Scientist: The target is an acylphosphatase-like domain-containing protein from Ignisphaera aggregans.

Target sequence: MMCLKIYIKGVVKGVGYLAYIYIQAERLSIKGYARYFSDDIVEVVAIGSEDTVSRFVDRLRFHDTMAIVNNIEINKCSDIALTNVESFEIYFS

Starting nanobody, numbered sequentially: EVQLVESGGGVVQPGGSLRLSCVASRITVSNNTMAWYRQTPGNQRDWLATIFFIGFTVYADSVKGRFTVSRDNAKNTVYLQMNSLRPEDTALYYCRDFSLDYWGQGTLVTVSS

Here is the predicted structure of the unmutated complex.
Amino acid sequence: MMCLKIYIKGVVKGVGYLAYIYIQAERLSIKGYARYFSDDIVEVVAIGSEDTVSRFVDRLRFHDTMAIVNNIEINKCSDIALTNVESFEIYFS
Amino acid sequence: EVQLVESGGGVVQPGGSLRLSCVASRITVSNNTMAWYRQTPGNQRDWLATIFFIGFTVYADSVKGRFTVSRDNAKNTVYLQMNSLRPEDTALYYCRDFSLDYWGQGTLVTVSS
Repeated sequence: MMCLKIYIKGVVKGVGYLAYIYIQAERLSIKGYARYFSDDIVEVVAIGSEDTVSRFVDRLRFHDTMAIVNNIEINKCSDIALTNVESFEIYFS
Repeated sequence: EVQLVESGGGVVQPGGSLRLSCVASRITVSNNTMAWYRQTPGNQRDWLATIFFIGFTVYADSVKGRFTVSRDNAKNTVYLQMNSLRPEDTALYYCRDFSLDYWGQGTLVTVSS
């Protein structure tokens, strides 16, 4: 079981990027969430098997949207509340 | 076609060190997420470490502090440096590419006194 917290900086708001992330999470059975951290940063928490999380993260850069991904930062999760997540949620605000 | 060729396995005493290499063809290791796995007799393949395309690394608890994954972009190679080896590290070691989902053939590591 792997849990990563990921920050994606770029042109990411209003360009279909959160919907893209949601679709990838559903296809790979990833749990967690995606939200706008700021106008130019998306925060993603990804929870799953090492195999599926590694694949999910690889796909964050290969999107078919109008997004421009300038930088991706990856950290391990430290929030205990994330251990009980059973779905992947999107928060637009 | 992508090929991944592991090497560097062998017989080593407990407490010893080995460096495994995974040479890639038709992909650039610095642009791809790569991982190391091992398989012990009678068991499933166990994940050991991932190096993400941005260079961030994560490790299984069983090897954290003893194993280090790295890459050399000029040689298109991913390494697994294994220190403080134990008999339970005896296994067939594989590298993996997540972009096209390829595996190497494996290299055998035997840790015995």

Colleague: All structures and binding changes here are computed predictions, not measurements.

Scientist: What happens with the nanobody mutations T33H in CDR1 and F53M in CDR2?

Colleague: The variant is predicted to bind far worse. Originally, T33 hydrogen-bonds to the target's D58, and F53 lies against the target's V57, D58, R61 and I72. The variant has no reliable pose, so its contacts are unknown.

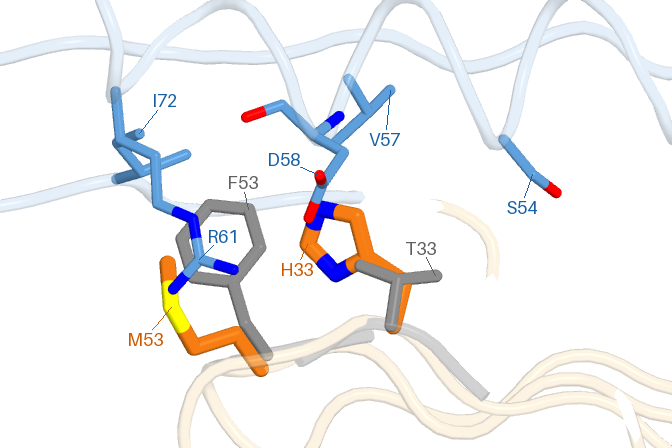
T33H and F53M overlaid on the earlier pose near target D58 and R61, with old side chains gray, new ones orange and target residues blue. These views use one predicted model apiece and draw its polar contacts as dashes; the text goes by what most predictions agree on, which may be fewer bonds.

Scientist: What about I54L in CDR2 with F98Y in CDR3?

Colleague: The calculation strongly disfavors them. I54 rests on the target's I72 and I74, and F98 on its helix residues D51, S54 and R55. These modest chemical changes leave the pose uncertain, and the old contacts don't explain why.

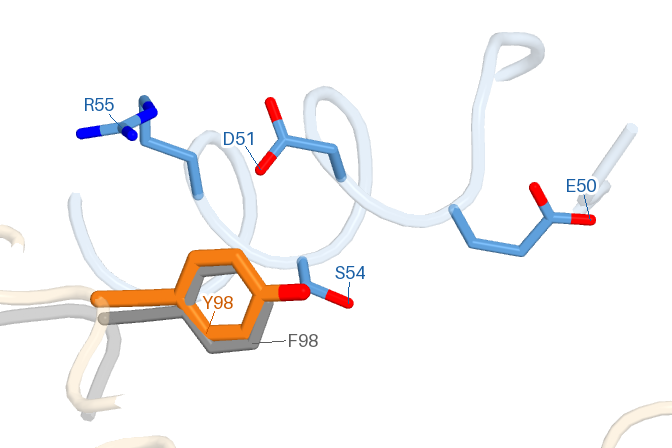
F98Y near target D51, S54 and R55.

Scientist: And F52V with F53M?

Colleague: Predicted binding is much worse, with no dependable pose. F52, in CDR2, covers the target's largely hydrophobic patch of L4, S54, V57 and I74. Valine probably cannot fill that space, though F53M clouds the attribution.

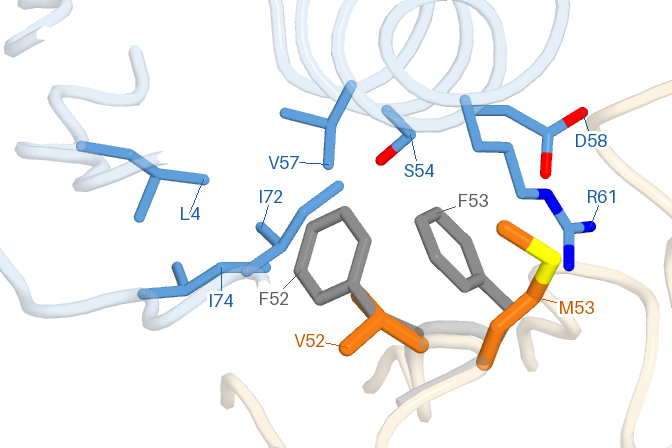
F52V and F53M overlaid on the earlier pose near target L4, V57 and I74.

Scientist: Suppose both become leucine, F52L and F53L?

Colleague: That is heavily disfavored by the calculation, and the placement is unclear. Leucine is hydrophobic but lacks a broad, flat face, so at least one of these sites may need a ring.

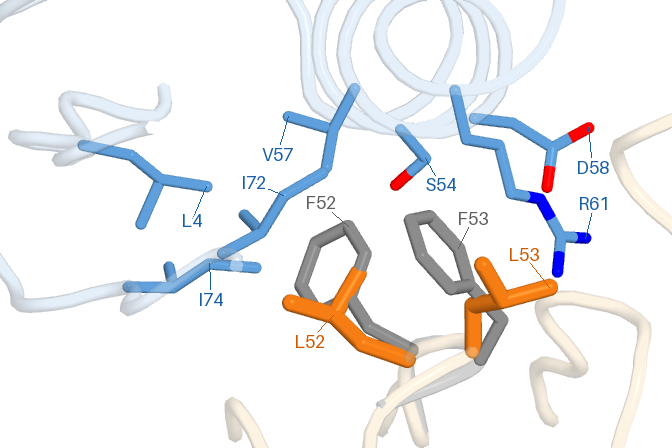
F52L and F53L overlaid on the earlier pose near target V57, I72 and I74.

Scientist: How does F53L fare with N32E in CDR1?

Colleague: It is predicted to bind far worse. N32 only grazes the target's R61. Glutamate could in principle pair with that arginine, but no trustworthy pose shows it, and the ring at nanobody position 53 is gone too.

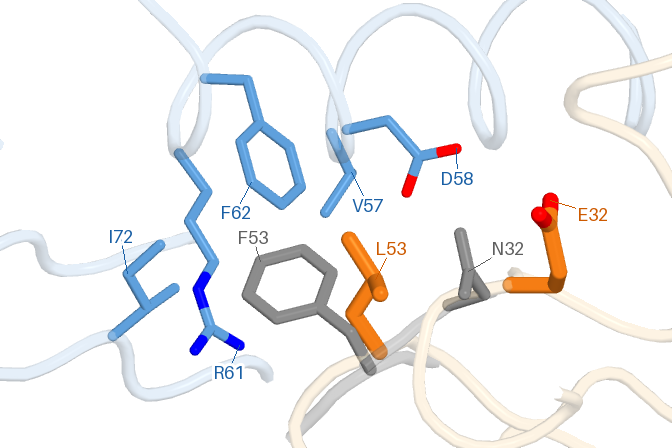
N32E and F53L near target D58, R61 and F62.

Scientist: What does F98H do alone?

Colleague: Predicted binding is about the same. Histidine keeps contact with the target's S54, gives up D51 and R55, and hydrogen-bonds to E50. The nanobody's Y37 and T50 also gain hydrogen bonds to E50, while its T33 loses the bond to target D58. Gains and losses seem to cancel, and the starting sequence remains the best design so far.

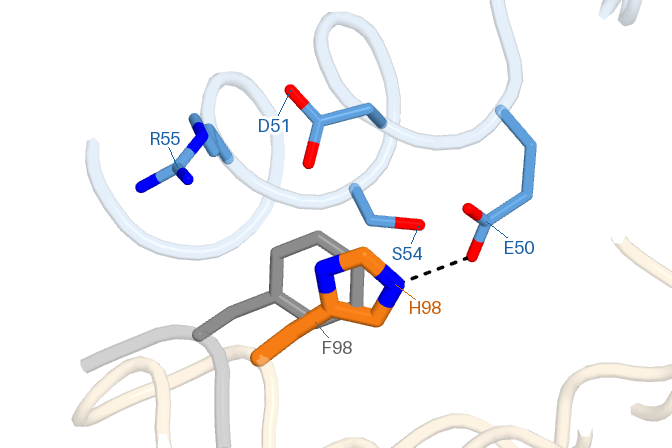
F98H near target E50, D51, S54 and R55.

Scientist: And F53V with R96K in CDR3?

Colleague: The calculation strongly disfavors the pair. R96 forms a salt bridge with the target's D51, although it also sits near the target's positive R55. Lysine keeps that charge, whereas valine removes much of F53's packing surface. Without a credible pose, their effects can't be separated.

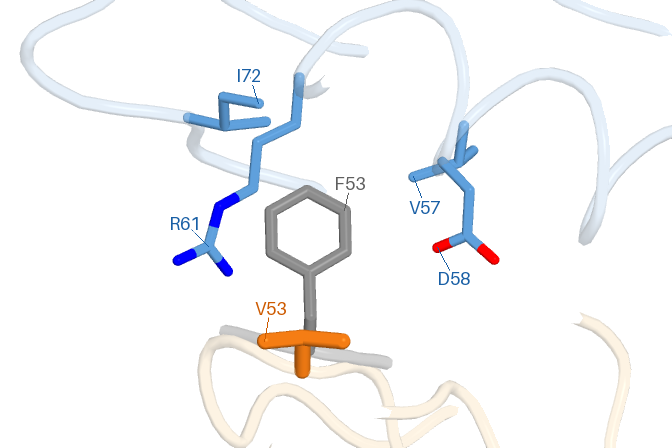
F53V near target V57, D58, R61 and I72.

Scientist: What about the charges in F53E and F98K?

Colleague: This variant is predicted to bind much worse, and its pose is unresolved. In the old arrangement, glutamate would face the target's acidic D58 and lysine its basic R55. Opposite charges are nearby too, so repulsion is only one possibility alongside lost packing.

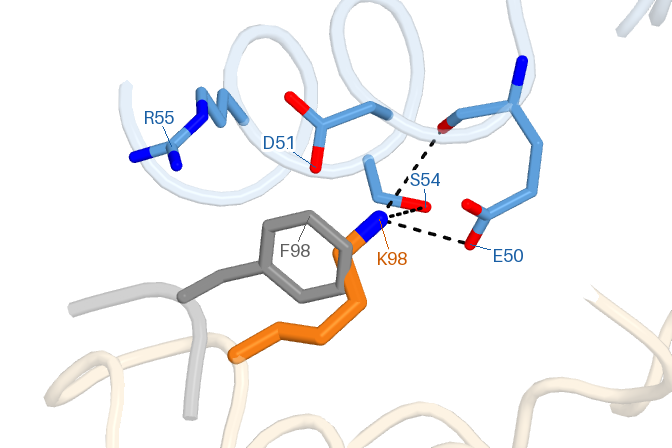
F98K near target E50, D51 and R55.

Scientist: What does F53R do by itself?

Colleague: It is sharply disfavored by the calculation, with no settled pose. Here position 53 alone is responsible. Arginine might pair with the target's D58, but it probably suits hydrophobic V57 and I72 poorly and brings positive charge toward R61.

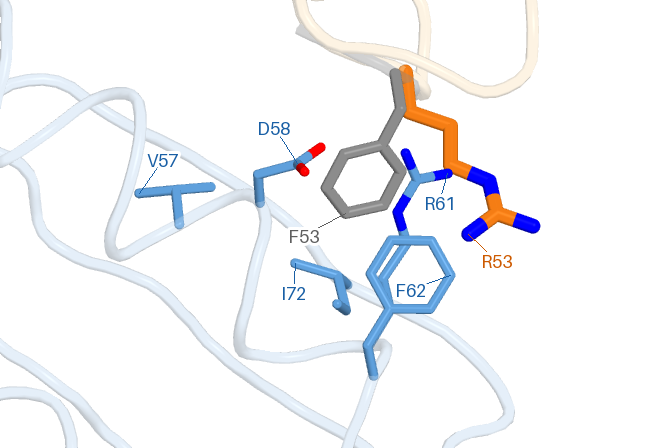
F53R overlaid on the earlier pose near target V57, D58, R61 and I72.

Scientist: And F52Y with F53H?

Colleague: They are predicted to bind worse. Both keep a ring but add polarity against the target's hydrophobic L4, V57 and I72, which may be costly to bury. The pose is too uncertain to check that.

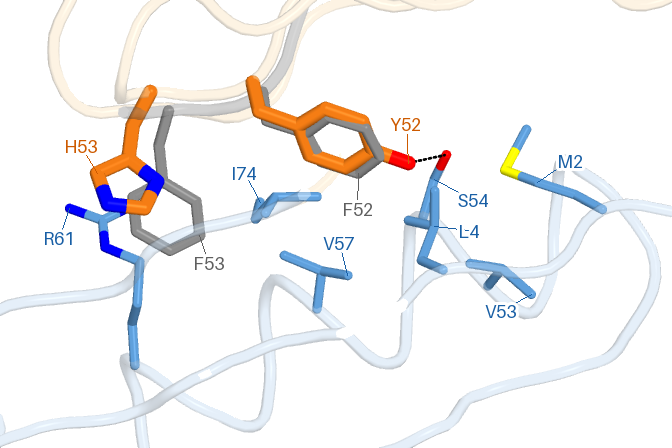
F52Y and F53H near target L4, V57, R61 and I74.

Scientist: What happens in CDR1 with N31G and T33N?

Colleague: The calculation disfavors them, and gives no firm placement. N31 bonds to the target's R61 through backbone, which glycine could preserve, though it may loosen the loop. Asparagine may not reproduce T33's fit against target D58.

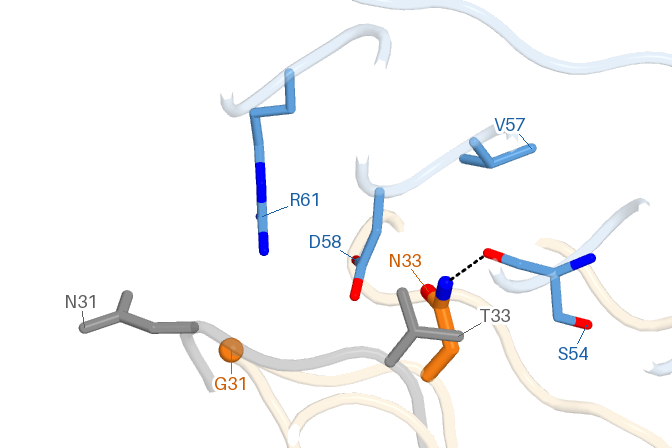
N31G and T33N near target D58 and R61.

Scientist: How about F52Y with D101T in CDR3?

Colleague: Predicted binding is far worse, without a reliable pose. Threonine cannot make D101's salt bridge to the target's R55, and tyrosine again brings a hydroxyl to the hydrophobic patch. Either could contribute.

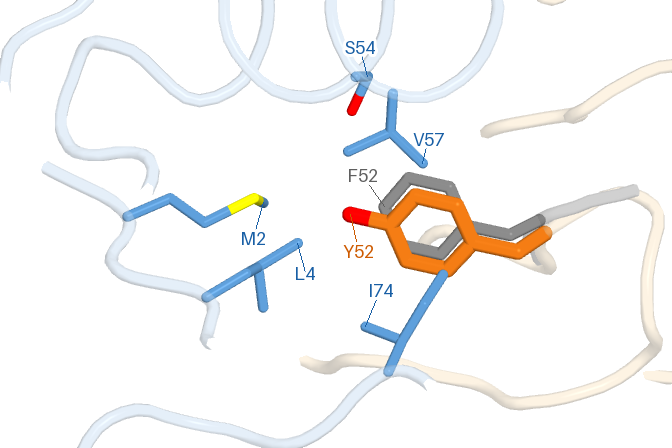
F52Y overlaid on the earlier pose near target L4, V57 and I74.

Scientist: And F53W?

Colleague: It is predicted to bind far better. Tryptophan lies against the same target residues as phenylalanine: V57, D58, R61 and I72. Its larger ring system probably covers them more fully, which would fit the poor showing of smaller or more polar replacements. This becomes the best design so far.

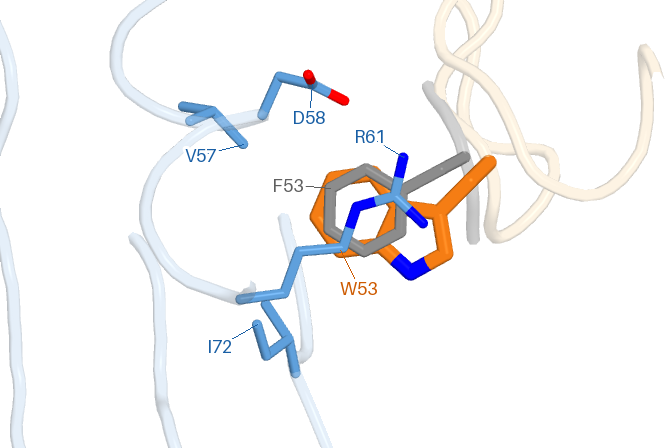
F53W near target V57, D58, R61 and I72.

Scientist: What do V29I in CDR1 and S99T in CDR3 do on that background?

Colleague: The calculation favors them. Threonine keeps serine's hydrogen bond to the target's D58, adds one to R61 and touches F62, plausibly helped by its extra methyl group. Nanobody position 29 makes no lasting target contact before or after. S99T is the likelier contributor, but it isn't isolated, and both mutations carry forward.

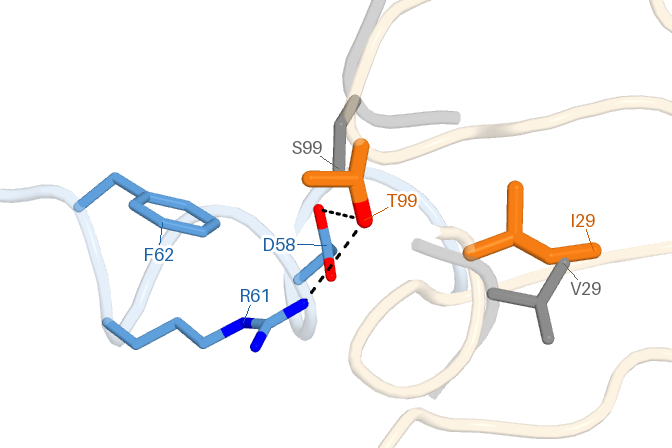
V29I and S99T, with target D58, R61 and F62.

Scientist: And adding I54N with F98L?

Colleague: That variant is predicted to bind better. Asparagine trades isoleucine's packing on the target's I74 for a hydrogen bond to the backbone of target I72. Leucine touches only R55 on the target's helix, and the nanobody's D101 loses its salt bridge to that residue. The new hydrogen bond may outweigh these losses, though neither mutation can be credited alone. Both join the best design so far.

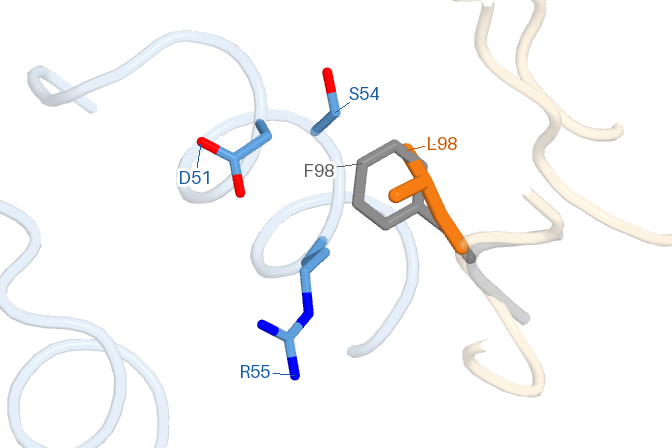
F98L near target D51, S54 and R55.

Scientist: What about T99I?

Colleague: It is strongly disfavored by the calculation. By this stage, T99 hydrogen-bonds to the target's D58 and touches F62. Isoleucine merely rests against D58, and the nanobody's T33, Y37 and T50 lose packing against the same target helix. The hydroxyl shared by serine and threonine probably anchors this loop, so T99 stays.

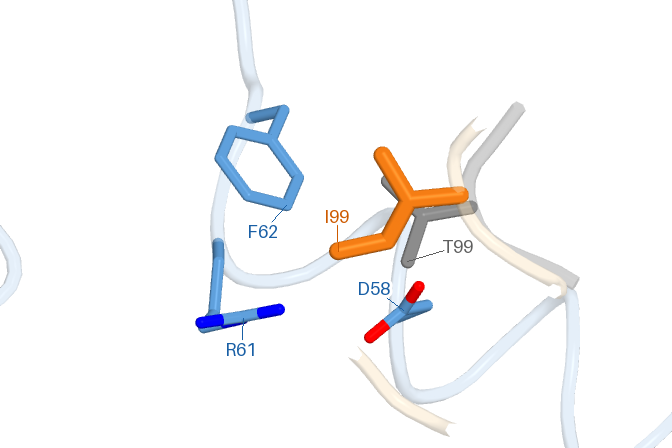
T99I near target D58, R61 and F62.

Scientist: Which design comes out best overall?

Colleague: The one carrying V29I, F53W, I54N, F98L and S99T. It is predicted to bind far better than the start, with a confidently modelled interface.

Final sequence: EVQLVESGGGVVQPGGSLRLSCVASRITISNNTMAWYRQTPGNQRDWLATIFWNGFTVYADSVKGRFTVSRDNAKNTVYLQMNSLRPEDTALYYCRDLTLDYWGQGTLVTVSS

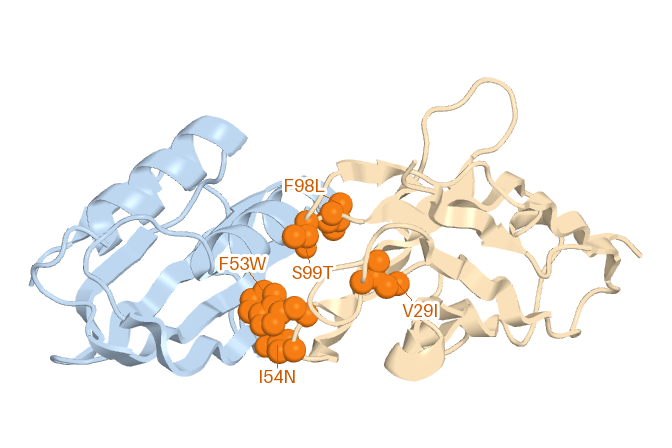
The final complex, with the target pale blue, the nanobody pale orange and changed side chains as orange spheres.

Scientist: So what does this target want from a binder?

Colleague: The predictions favor large aromatic side chains in CDR2: W53 over the target's V57, R61 and I72, and F52 over its L4, V57 and I74. They also favor a small hydroxyl-bearing residue at nanobody position 99, bonded to target D58. The nanobody's T33 bonds to D58 too, and its R96 pairs with target D51, though neither is varied alone.

Nanobody position 98 needs no aromatic ring, since leucine works there alongside N54, which reaches the target's backbone. The predictions argue against smaller or charged residues at nanobody position 53, against losing the hydroxyl at 99 and, less certainly, against replacing F52.